# Tuning a nanobody against an archaeal HNH endonuclease

The target is an HNH endonuclease from Archaea, possibly a single domain of it. The binder is a nanobody, numbered sequentially along its chain rather than by an antibody scheme.

Target sequence: MSISLKQLEKAIKKSYCRESCHYKFLWDDKSLPDSAGHCRVVSLIVNDYFGGDILYSNVKGNPKWDHYWNRLDNGKEVDFTMDQFPKNVKFVKFKIISRKDVLSSKRTQKGYRILKKRLFKIL

Starting nanobody: QVQLQESGGGLVQPGGSLRLSCAASGDISDALGLGWYRQSPGKQRELVATILDIAGTYHVYSVKGRFTISRENAKNAWYLQMNSLKPEDTGVYYCHAFFKDRGESWGQGTQVTVSS

The two are predicted to dock like this:
């Protein structure tokens, strides 16, 4: 393997755009980090490069907010989009979710395709 | 589908103030985002101000310090207070709401004209 987690994170940060964001109104708010609205597609990309599990949860007490991140085969959790949430956020117990389920929506499929294309140009 | 209606637009002289209101046909307490956008002639629609519900914490943002967004859940309404208006603020102002399970809604727009 030719890329580290740190290198991948740096490349992802350069790849974010409005079209890859799951909720376009989050992108329009420039006071938010560019990672806002990207947890689904970033979890897929981390899975592409490093394998492991994709984890899924909801914000505790606010189930309308989903979160997606990764757990590598060595048990290390990777979450490049956690900065979109307040510091005191809490989540319910996570589930392992398949790539098929993450990609079940057209919105996620489109964002994933776009972010991958932009990422490829940088790496 | 939540219906939205703007009010409070009109003609105002430079330096004046307007307060825009958005009335929703239903409950807004579960909105992920409430906002105001504007569209000037020949330009794309742009964000003016927003209140986001990020993980149970409200995040308030406005592109200009002279514009302030606020919300009243009990009235299913939110507002844009615009002070020190300039001719460049002329345009059609749209309220916007986004709900996870009910999608997004836009008002039909209210004209704001700042001219001497």
């Amino acid at each position: 393997m030719s890329i580290s987690l740190k290198q991948l994170e740096k490349a992802i940060k350069k790849s974010y755009c409005r079209e890859s964001c799951h909720y376009k109104f989050l992108w329009d708010d420039k006071s938010l980090p560019d990672s806002a609205g990207h947890c689904r597609v970033v979890s897929l990309i981390v899975n592409d490069y490093f394998g492991g599990d994709i984890l899924y949860s909801n914000v505790k007490g606010n189930p309308k907010w989903d979160h997606y991140w990764n757990r590598l085969d060595n048990g290390k959790e990777v979450d490049f989009t956690m900065d979109q949430f307040p510091k005191n956020v809490k989540f319910v117990k996570f589930k392992i979710i398949s790539r098929k389920d993450v990609l079940s929506s057209k919105r996620t499929q489109k964002g994933y395709r776009i972010l991958k294309k932009r990422l490829f140009k940088i790496l | 589908q939540v219906q939205l209606q703007e009010s409070g637009g009109g003609l105002v002289q430079p330096g004046g103030s307007l307060r825009l209101s958005c009335a929703a046909s239903g409950d807004i307490s579960d909105a992920l985002g409430l906002g105001w956008y504007r569209q000037s002639p020949g330009k794309q629609r742009e964000l003016v101000a927003t209140i986001l519900d990020i993980a149970g914490t409200y995040h308030v943002y406005s592109v200009k310090g002279r514009f302030t967004i606020s919300r009243e859940n009990a009235k299913n309404a939110w507002y844009l207070q615009m002070n020190s208006l300039k001719p460049e603020d002329t345009g059609v102002y749209y309220c916007h709401a986004f709900f996870k399970d009910r999608g997004e809604s836009w008002g039909q727009g209210t004209q704001v004209t700042v001219s001497s």

The target's site combines a stretch from Tyr23 to Leu32, containing aromatic and acidic residues, with a loop bearing Lys64 and Trp65, the adjoining Asp66, and a patch around Pro86. The nanobody meets it with all three CDR loops and part of its framework.

All structures here are predicted, and each effect comes from comparing computed interfaces, with nothing measured. Every design is built on and compared with the reference, the best design so far. Substitutions are always in the binder, and the residues they touch are the target's.

## 1. Glutamine in place of Leu52

Leu52, in CDR2, packs against the target's Phe25, Asp29 and Leu32. The substitution is predicted to be tolerated, with no real gain, so the reference stays. Glutamine keeps the Phe25 contact and hydrogen-bonds to Asp29, which may offset the lost packing on target Leu32.

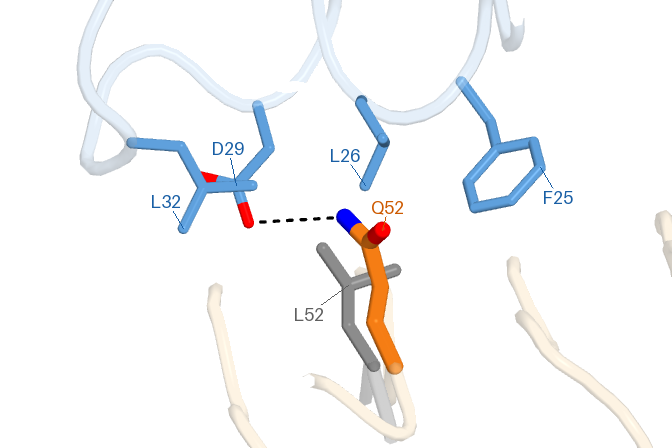
Glutamine in place of Leu52, with the old side chain gray, the new one orange, and target Phe25, Leu26, Asp29 and Leu32 blue. Dashes in these pictures mark polar contacts in a single prediction; the text counts only contacts that most of the models share.

## 2. Threonine in place of Leu32, asparagine in place of Leu52

The binder's Leu32, in CDR1, lies against Tyr23, Lys64 and Trp65, while Leu52 touches Phe25, Asp29 and target Leu32. The modelled interaction gets weaker, and both leucines remain. Threonine trades Lys64 for Phe25, and asparagine reaches only Trp65. Two smaller, more polar side chains probably fill the space less well, though their effects cannot be separated.

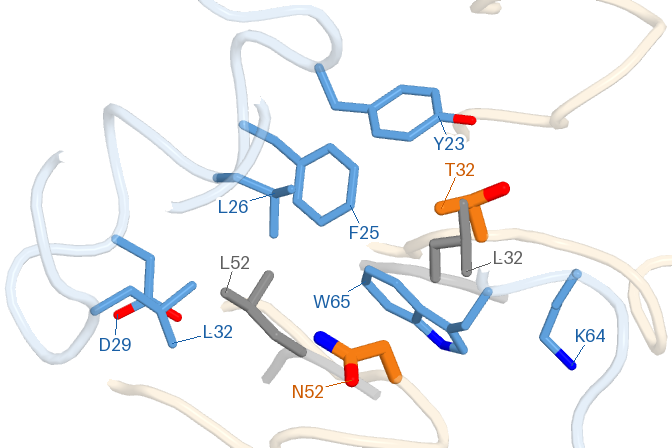
Threonine at 32 and asparagine at 52, with target residues including Tyr23, Phe25 and Trp65.

## 3. Serine in place of Asp53

Asp53, in CDR2, forms a salt bridge with Lys64 and a backbone hydrogen bond to Trp65. The modelled interaction hardly changes, and aspartate stays. Serine gives up both contacts but hydrogen-bonds to Asn62, suggesting that other polar contacts can stand in for the salt bridge.

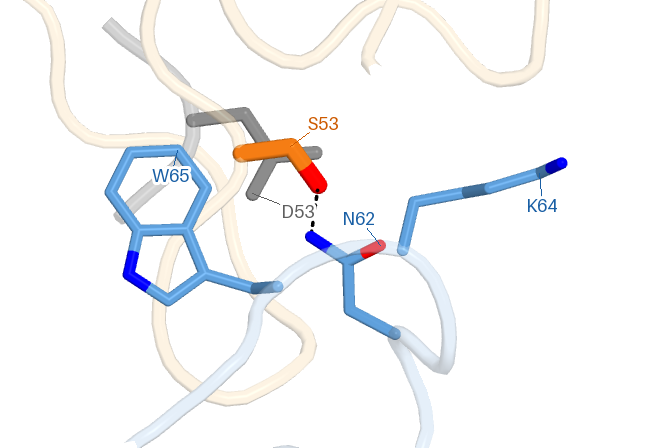
Serine in place of Asp53, with target Asn62, Lys64 and Trp65.

## 4. Aspartate in place of Leu52

The reference leucine rests on Phe25, Asp29 and target Leu32. This substitution is predicted to be severely damaging and is dropped. Aspartate finds no steady contact, and the nanobody adopts a different pose. A negative charge is probably hard to accommodate between hydrophobic side chains and the acidic Asp29.

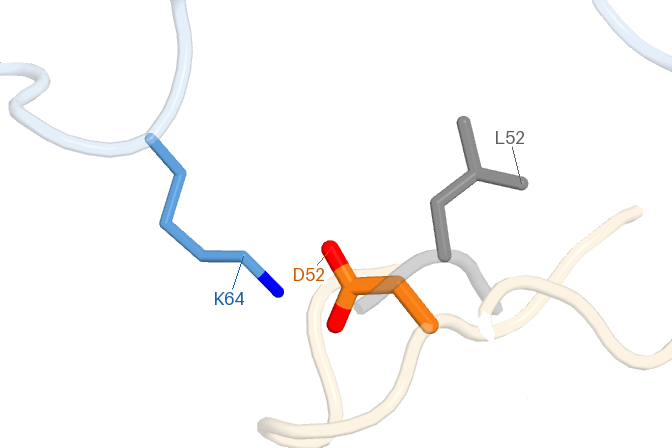
Aspartate in place of Leu52, with the old binder laid onto the new pose and target Lys64 drawn.

## 5. Glutamine in place of Leu32

The binder's Leu32 contacts Tyr23, Lys64 and Trp65. The computed effect is neutral, leaving the reference unchanged. Glutamine loses Tyr23 but still packs on the other two and hydrogen-bonds to the Lys64 backbone. That bond may compensate for the reduced packing.

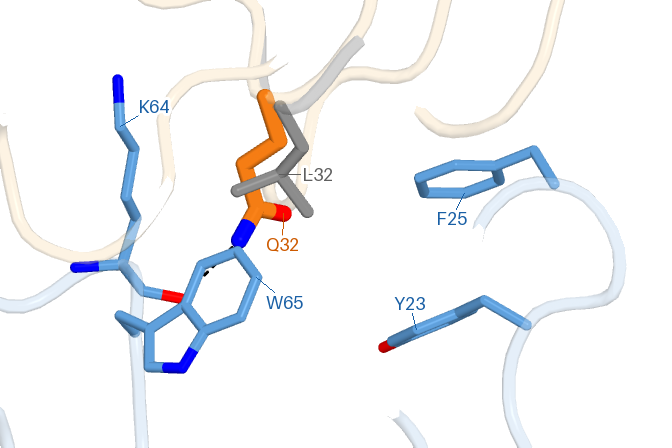
Glutamine in place of Leu32, with target Tyr23, Phe25, Lys64 and Trp65.

## 6. Methionine in place of Thr57

Thr57, in CDR2, has no lasting contact with the target. Methionine is predicted to be tolerated but brings no advantage and is not kept. It reaches Pro86, though a flexible side chain at the rim presumably contributes little.

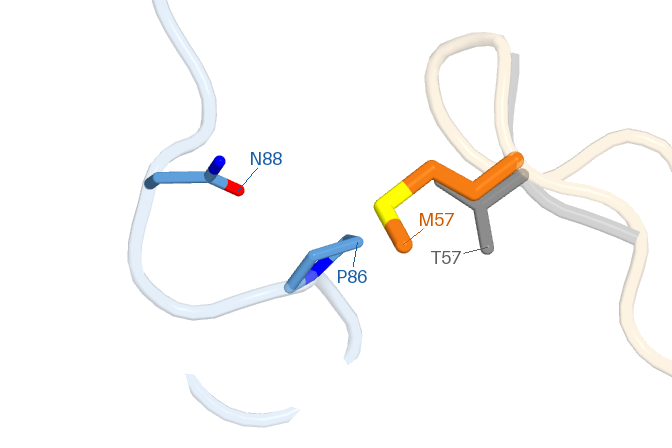
Methionine in place of Thr57, with target Pro86 and Asn88.

## 7. Glycine in place of Ala55, tyrosine in place of Gly56

In CDR2, Ala55 packs on Val59 and Pro86, while Gly56 only grazes Asn62. The pair is computed to be unfavorable and is discarded. Tyrosine lies against target Leu32, Phe85 and Pro86, but position 55 loses its contacts, and the binder's Asp53 and His59 each lose a hydrogen bond. Accommodating the ring may cost more than its packing returns.

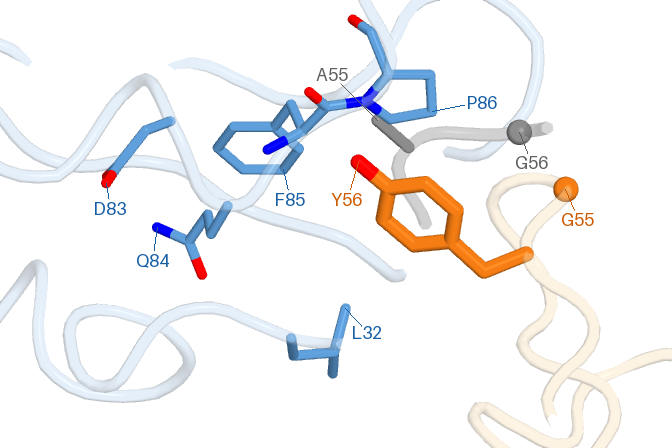
Glycine at 55 and tyrosine at 56, with the old binder laid onto the new pose, near target Leu32, Phe85 and Pro86.

## 8. Asparagine in place of Leu32

This CDR1 leucine sits against Tyr23, Lys64 and Trp65. The modelled interaction is essentially unchanged, and the reference holds. Asparagine merely brushes Lys64 and Trp65, so the contacts do not explain why the loss costs so little.

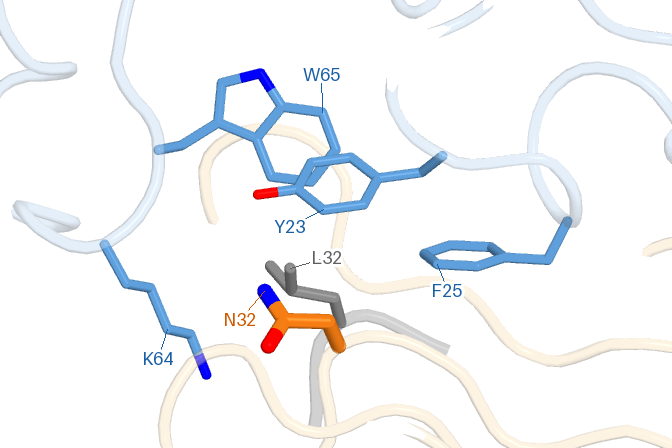
Asparagine in place of Leu32, with target Tyr23, Phe25, Lys64 and Trp65.

## 9. Arginine in place of Gly33, phenylalanine in place of Leu52

Gly33, in CDR1, makes only faint contact with Phe25, whereas Leu52 packs on Phe25, Asp29 and target Leu32. Together the substitutions weaken the modelled interaction, so neither is retained. Arginine now packs on Phe25, but phenylalanine keeps only target Leu32, and the binder's His96 loses Phe25. Two bulky side chains may crowd this area.

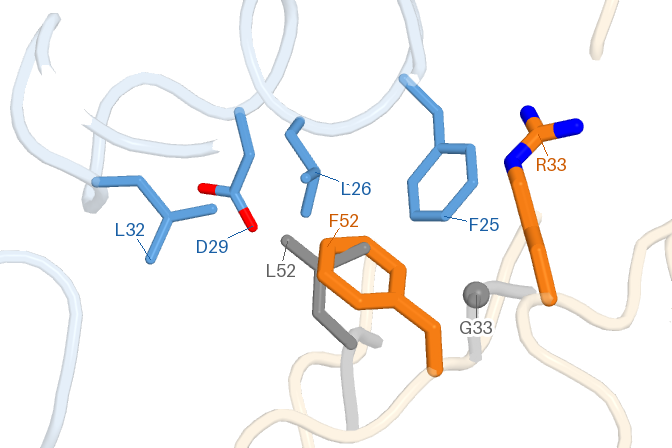
Arginine at 33 and phenylalanine at 52, with target Phe25, Leu26, Asp29 and Leu32.

## 10. Isoleucine in place of Leu52

Leucine here touches Phe25, Asp29 and target Leu32. The modelled interaction gets stronger, and this design becomes the reference. Isoleucine packs on Phe25, Leu26 and Trp65. Nearby, the binder's Ile54 gains Phe85 and Ala55 gains Val89, although Asp53 loses its backbone bond to Trp65. The two side chains are equal in size and similarly hydrophobic, so shape is the likely cause: branching nearer the backbone seems to seat CDR2 better.

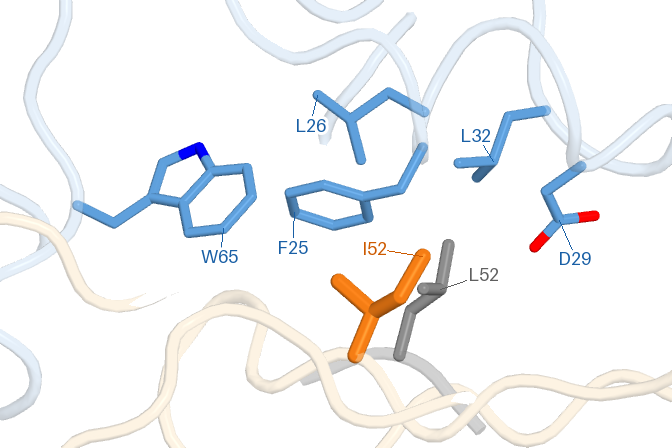
Isoleucine in place of Leu52, with target Phe25, Leu26, Asp29, Leu32 and Trp65.

## 11. Glutamate in place of Asp30, phenylalanine in place of Ala55

Asp30, in CDR1, scarcely meets Lys64, and Ala55 now packs on Val59, Pro86 and Val89. The pair is predicted to be tolerated without benefit, and the Ile52 reference stands. Glutamate remains marginal, while phenylalanine keeps Pro86 and exchanges the valines for target Leu32 and Gln84. Gains and losses appear to cancel.

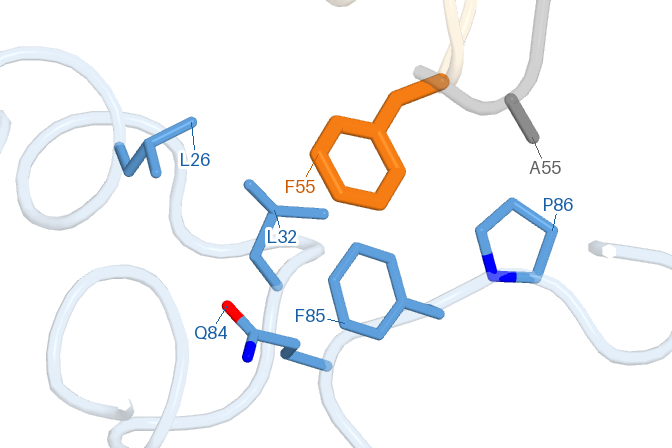
Phenylalanine in place of Ala55, with the old binder laid onto the new pose, near target Leu32, Gln84 and Pro86.

## 12. Glutamate in place of Lys100

Lys100, in CDR3, packs on Lys64 and forms a salt bridge with Asp66. Reversing its charge is computed to be unfavorable, so lysine stays. Glutamate hydrogen-bonds to Tyr23 but loses both original contacts, and the binder's Ile52 and Ala55 also shed packing. An acid is probably a poor neighbor for Asp66.

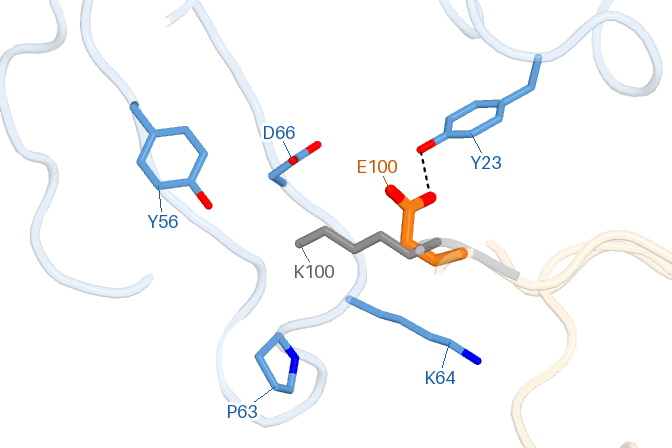
Glutamate in place of Lys100, with target residues including Tyr23, Lys64 and Asp66.

## 13. Methionine in place of Ile54

Ile54, in CDR2, contacts target Leu32, Trp65 and Phe85. Methionine makes little difference to the modelled interaction and is not adopted. It packs only on Pro86, but the binder's Thr50 regains Asp29 and Asp53 recovers its backbone bond to Trp65, perhaps evening the balance.

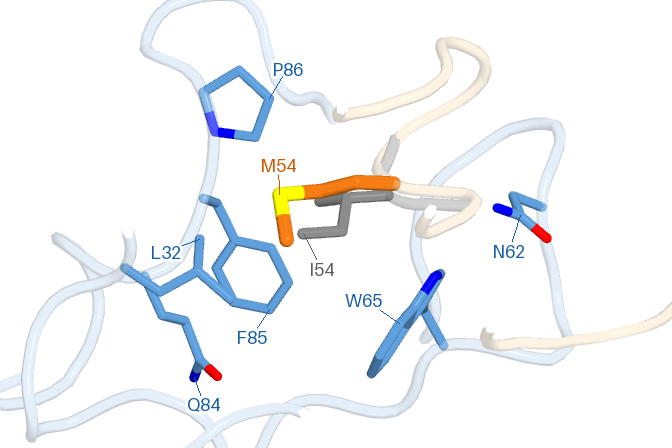
Methionine in place of Ile54, with target residues including Trp65, Phe85 and Pro86.

## 14. Phenylalanine in place of Ala31, serine in place of Asp53

Ala31, in CDR1, lightly touches Lys64, while Asp53 pairs with that lysine and hydrogen-bonds to Asn62. The combination is predicted to be damaging and is set aside. Phenylalanine makes only a backbone hydrogen bond to Lys64, and serine bonds to Asn62 and Trp65 without the salt bridge. Serine alone is neutral in design 3, which casts suspicion on the ring, but that comparison uses a different reference.

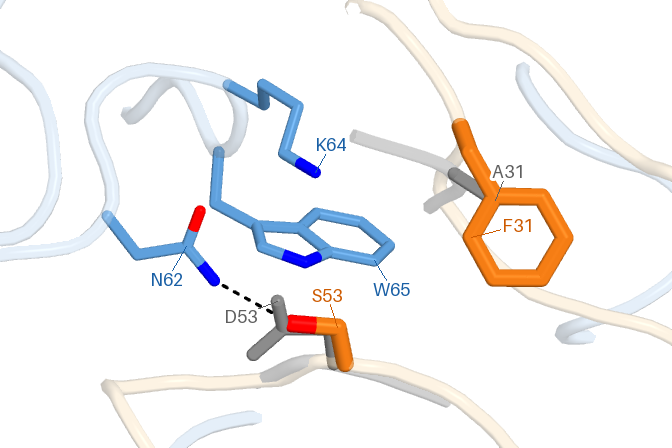
Phenylalanine at 31 and serine at 53, with target Asn62, Lys64 and Trp65.

## 15. Tyrosine in place of both Ala31 and Lys100

Ala31 skims Lys64, and Lys100 packs on Lys64 while pairing with Asp66. The modelled interaction weakens, and the reference is retained. Tyr31 offers a backbone hydrogen bond to Lys64, and Tyr100 packs on it. The missing Asp66 salt bridge is a plausible cause, consistent with design 12, although Tyr31 may contribute.

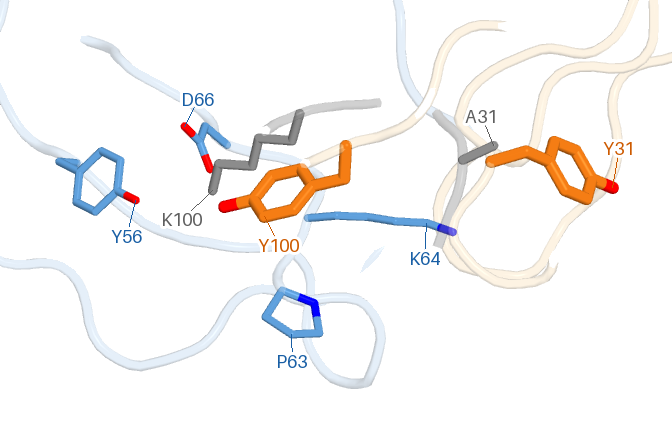
Tyrosines at 31 and 100, with target Tyr56, Pro63, Lys64 and Asp66.

## 16. Leucine in place of Gly33, isoleucine in place of Asp53

Gly33 sits at the fringe of Phe25, and Asp53 engages Asn62 and Lys64. The pair is computed to be strongly unfavorable, and neither is carried forward. Leucine packs on Phe25, but isoleucine only brushes Asn62 and Trp65, and the binder's framework Tyr37 loses its hold on Asp28. Crowding at 33, lost polar bonds at 53, or both may be responsible.

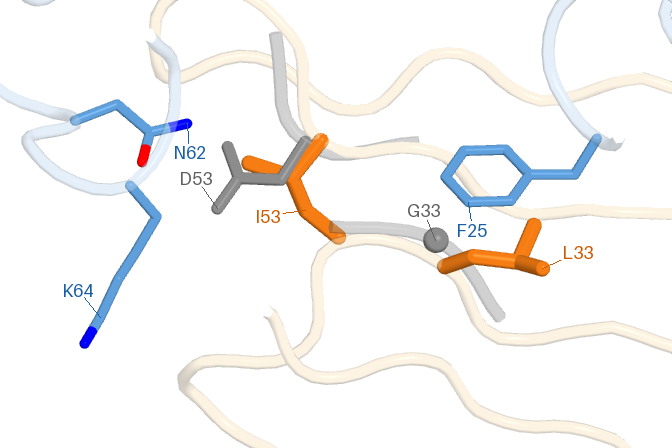
Leucine at 33 and isoleucine at 53, with target Phe25, Asn62 and Lys64.

## 17. Methionine in place of Leu32, serine in place of Gly33

The binder's Leu32 packs on Tyr23, Lys64 and Trp65, and Gly33 hardly reaches Phe25. The pair is predicted to be advantageous and becomes the reference. Methionine keeps all three contacts and adds Phe25, which serine also packs against. The binder's Asp53 regains its backbone bond to Trp65, though His96 loses Phe25. A flexible chain beside a small residue plausibly fits the aromatic surface more closely, but neither substitution can be credited alone.

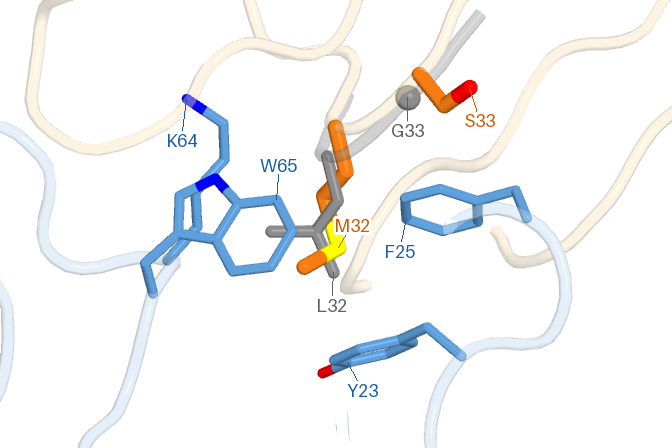
Methionine at 32 and serine at 33, with target Tyr23, Phe25, Lys64 and Trp65.

## What this target wants from a binder

The best design overall carries Met32, Ser33 and Ile52. Its interface is predicted with confidence, and its modelled interaction is much stronger than that of the starting nanobody.

Final nanobody: QVQLQESGGGLVQPGGSLRLSCAASGDISDAMSLGWYRQSPGKQRELVATIIDIAGTYHVYSVKGRFTISRENAKNAWYLQMNSLKPEDTGVYYCHAFFKDRGESWGQGTQVTVSS

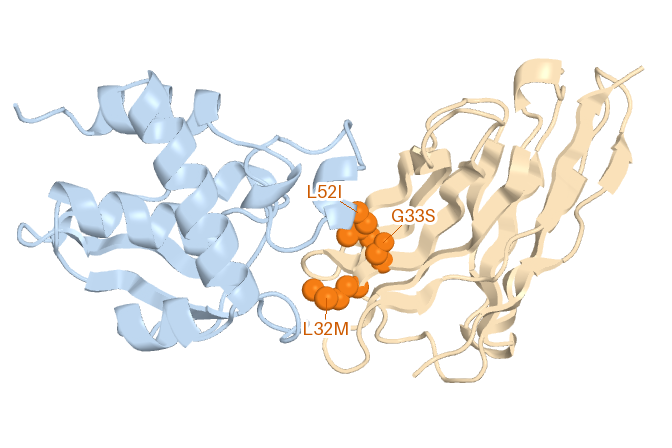
The whole final complex, with the target pale blue, the binder pale orange and the side chains that differ from the start as orange spheres.

The predictions favor well-fitted packing on the target's Tyr23, Phe25, Leu26 and Trp65. Binder position 52 does best with isoleucine, although glutamine matches the original leucine. Position 32 accepts polar amides, but the preferred combination is methionine there with a small serine at 33. The binder's Phe98 also covers Tyr23 and Phe25, while Ile54 and Ala55 meet the patch around Pro86.

Around this core, the predictions favor lysine at 100, facing target Asp66, and a polar residue at 53, facing Asn62 and Lys64. The binder's Tyr37, Leu47, Thr50, His59 and Tyr61 hold the target's Asp28 to Ser31 stretch, though they are never substituted here.

The clearest things to avoid are acids at binder positions 52 and 100. Bulky residues at 31, 33 and 56, and isoleucine at 53, are also suspect, though they appear only in paired substitutions. Extra reach at the rim, as with methionine at 57, brings no predicted gain.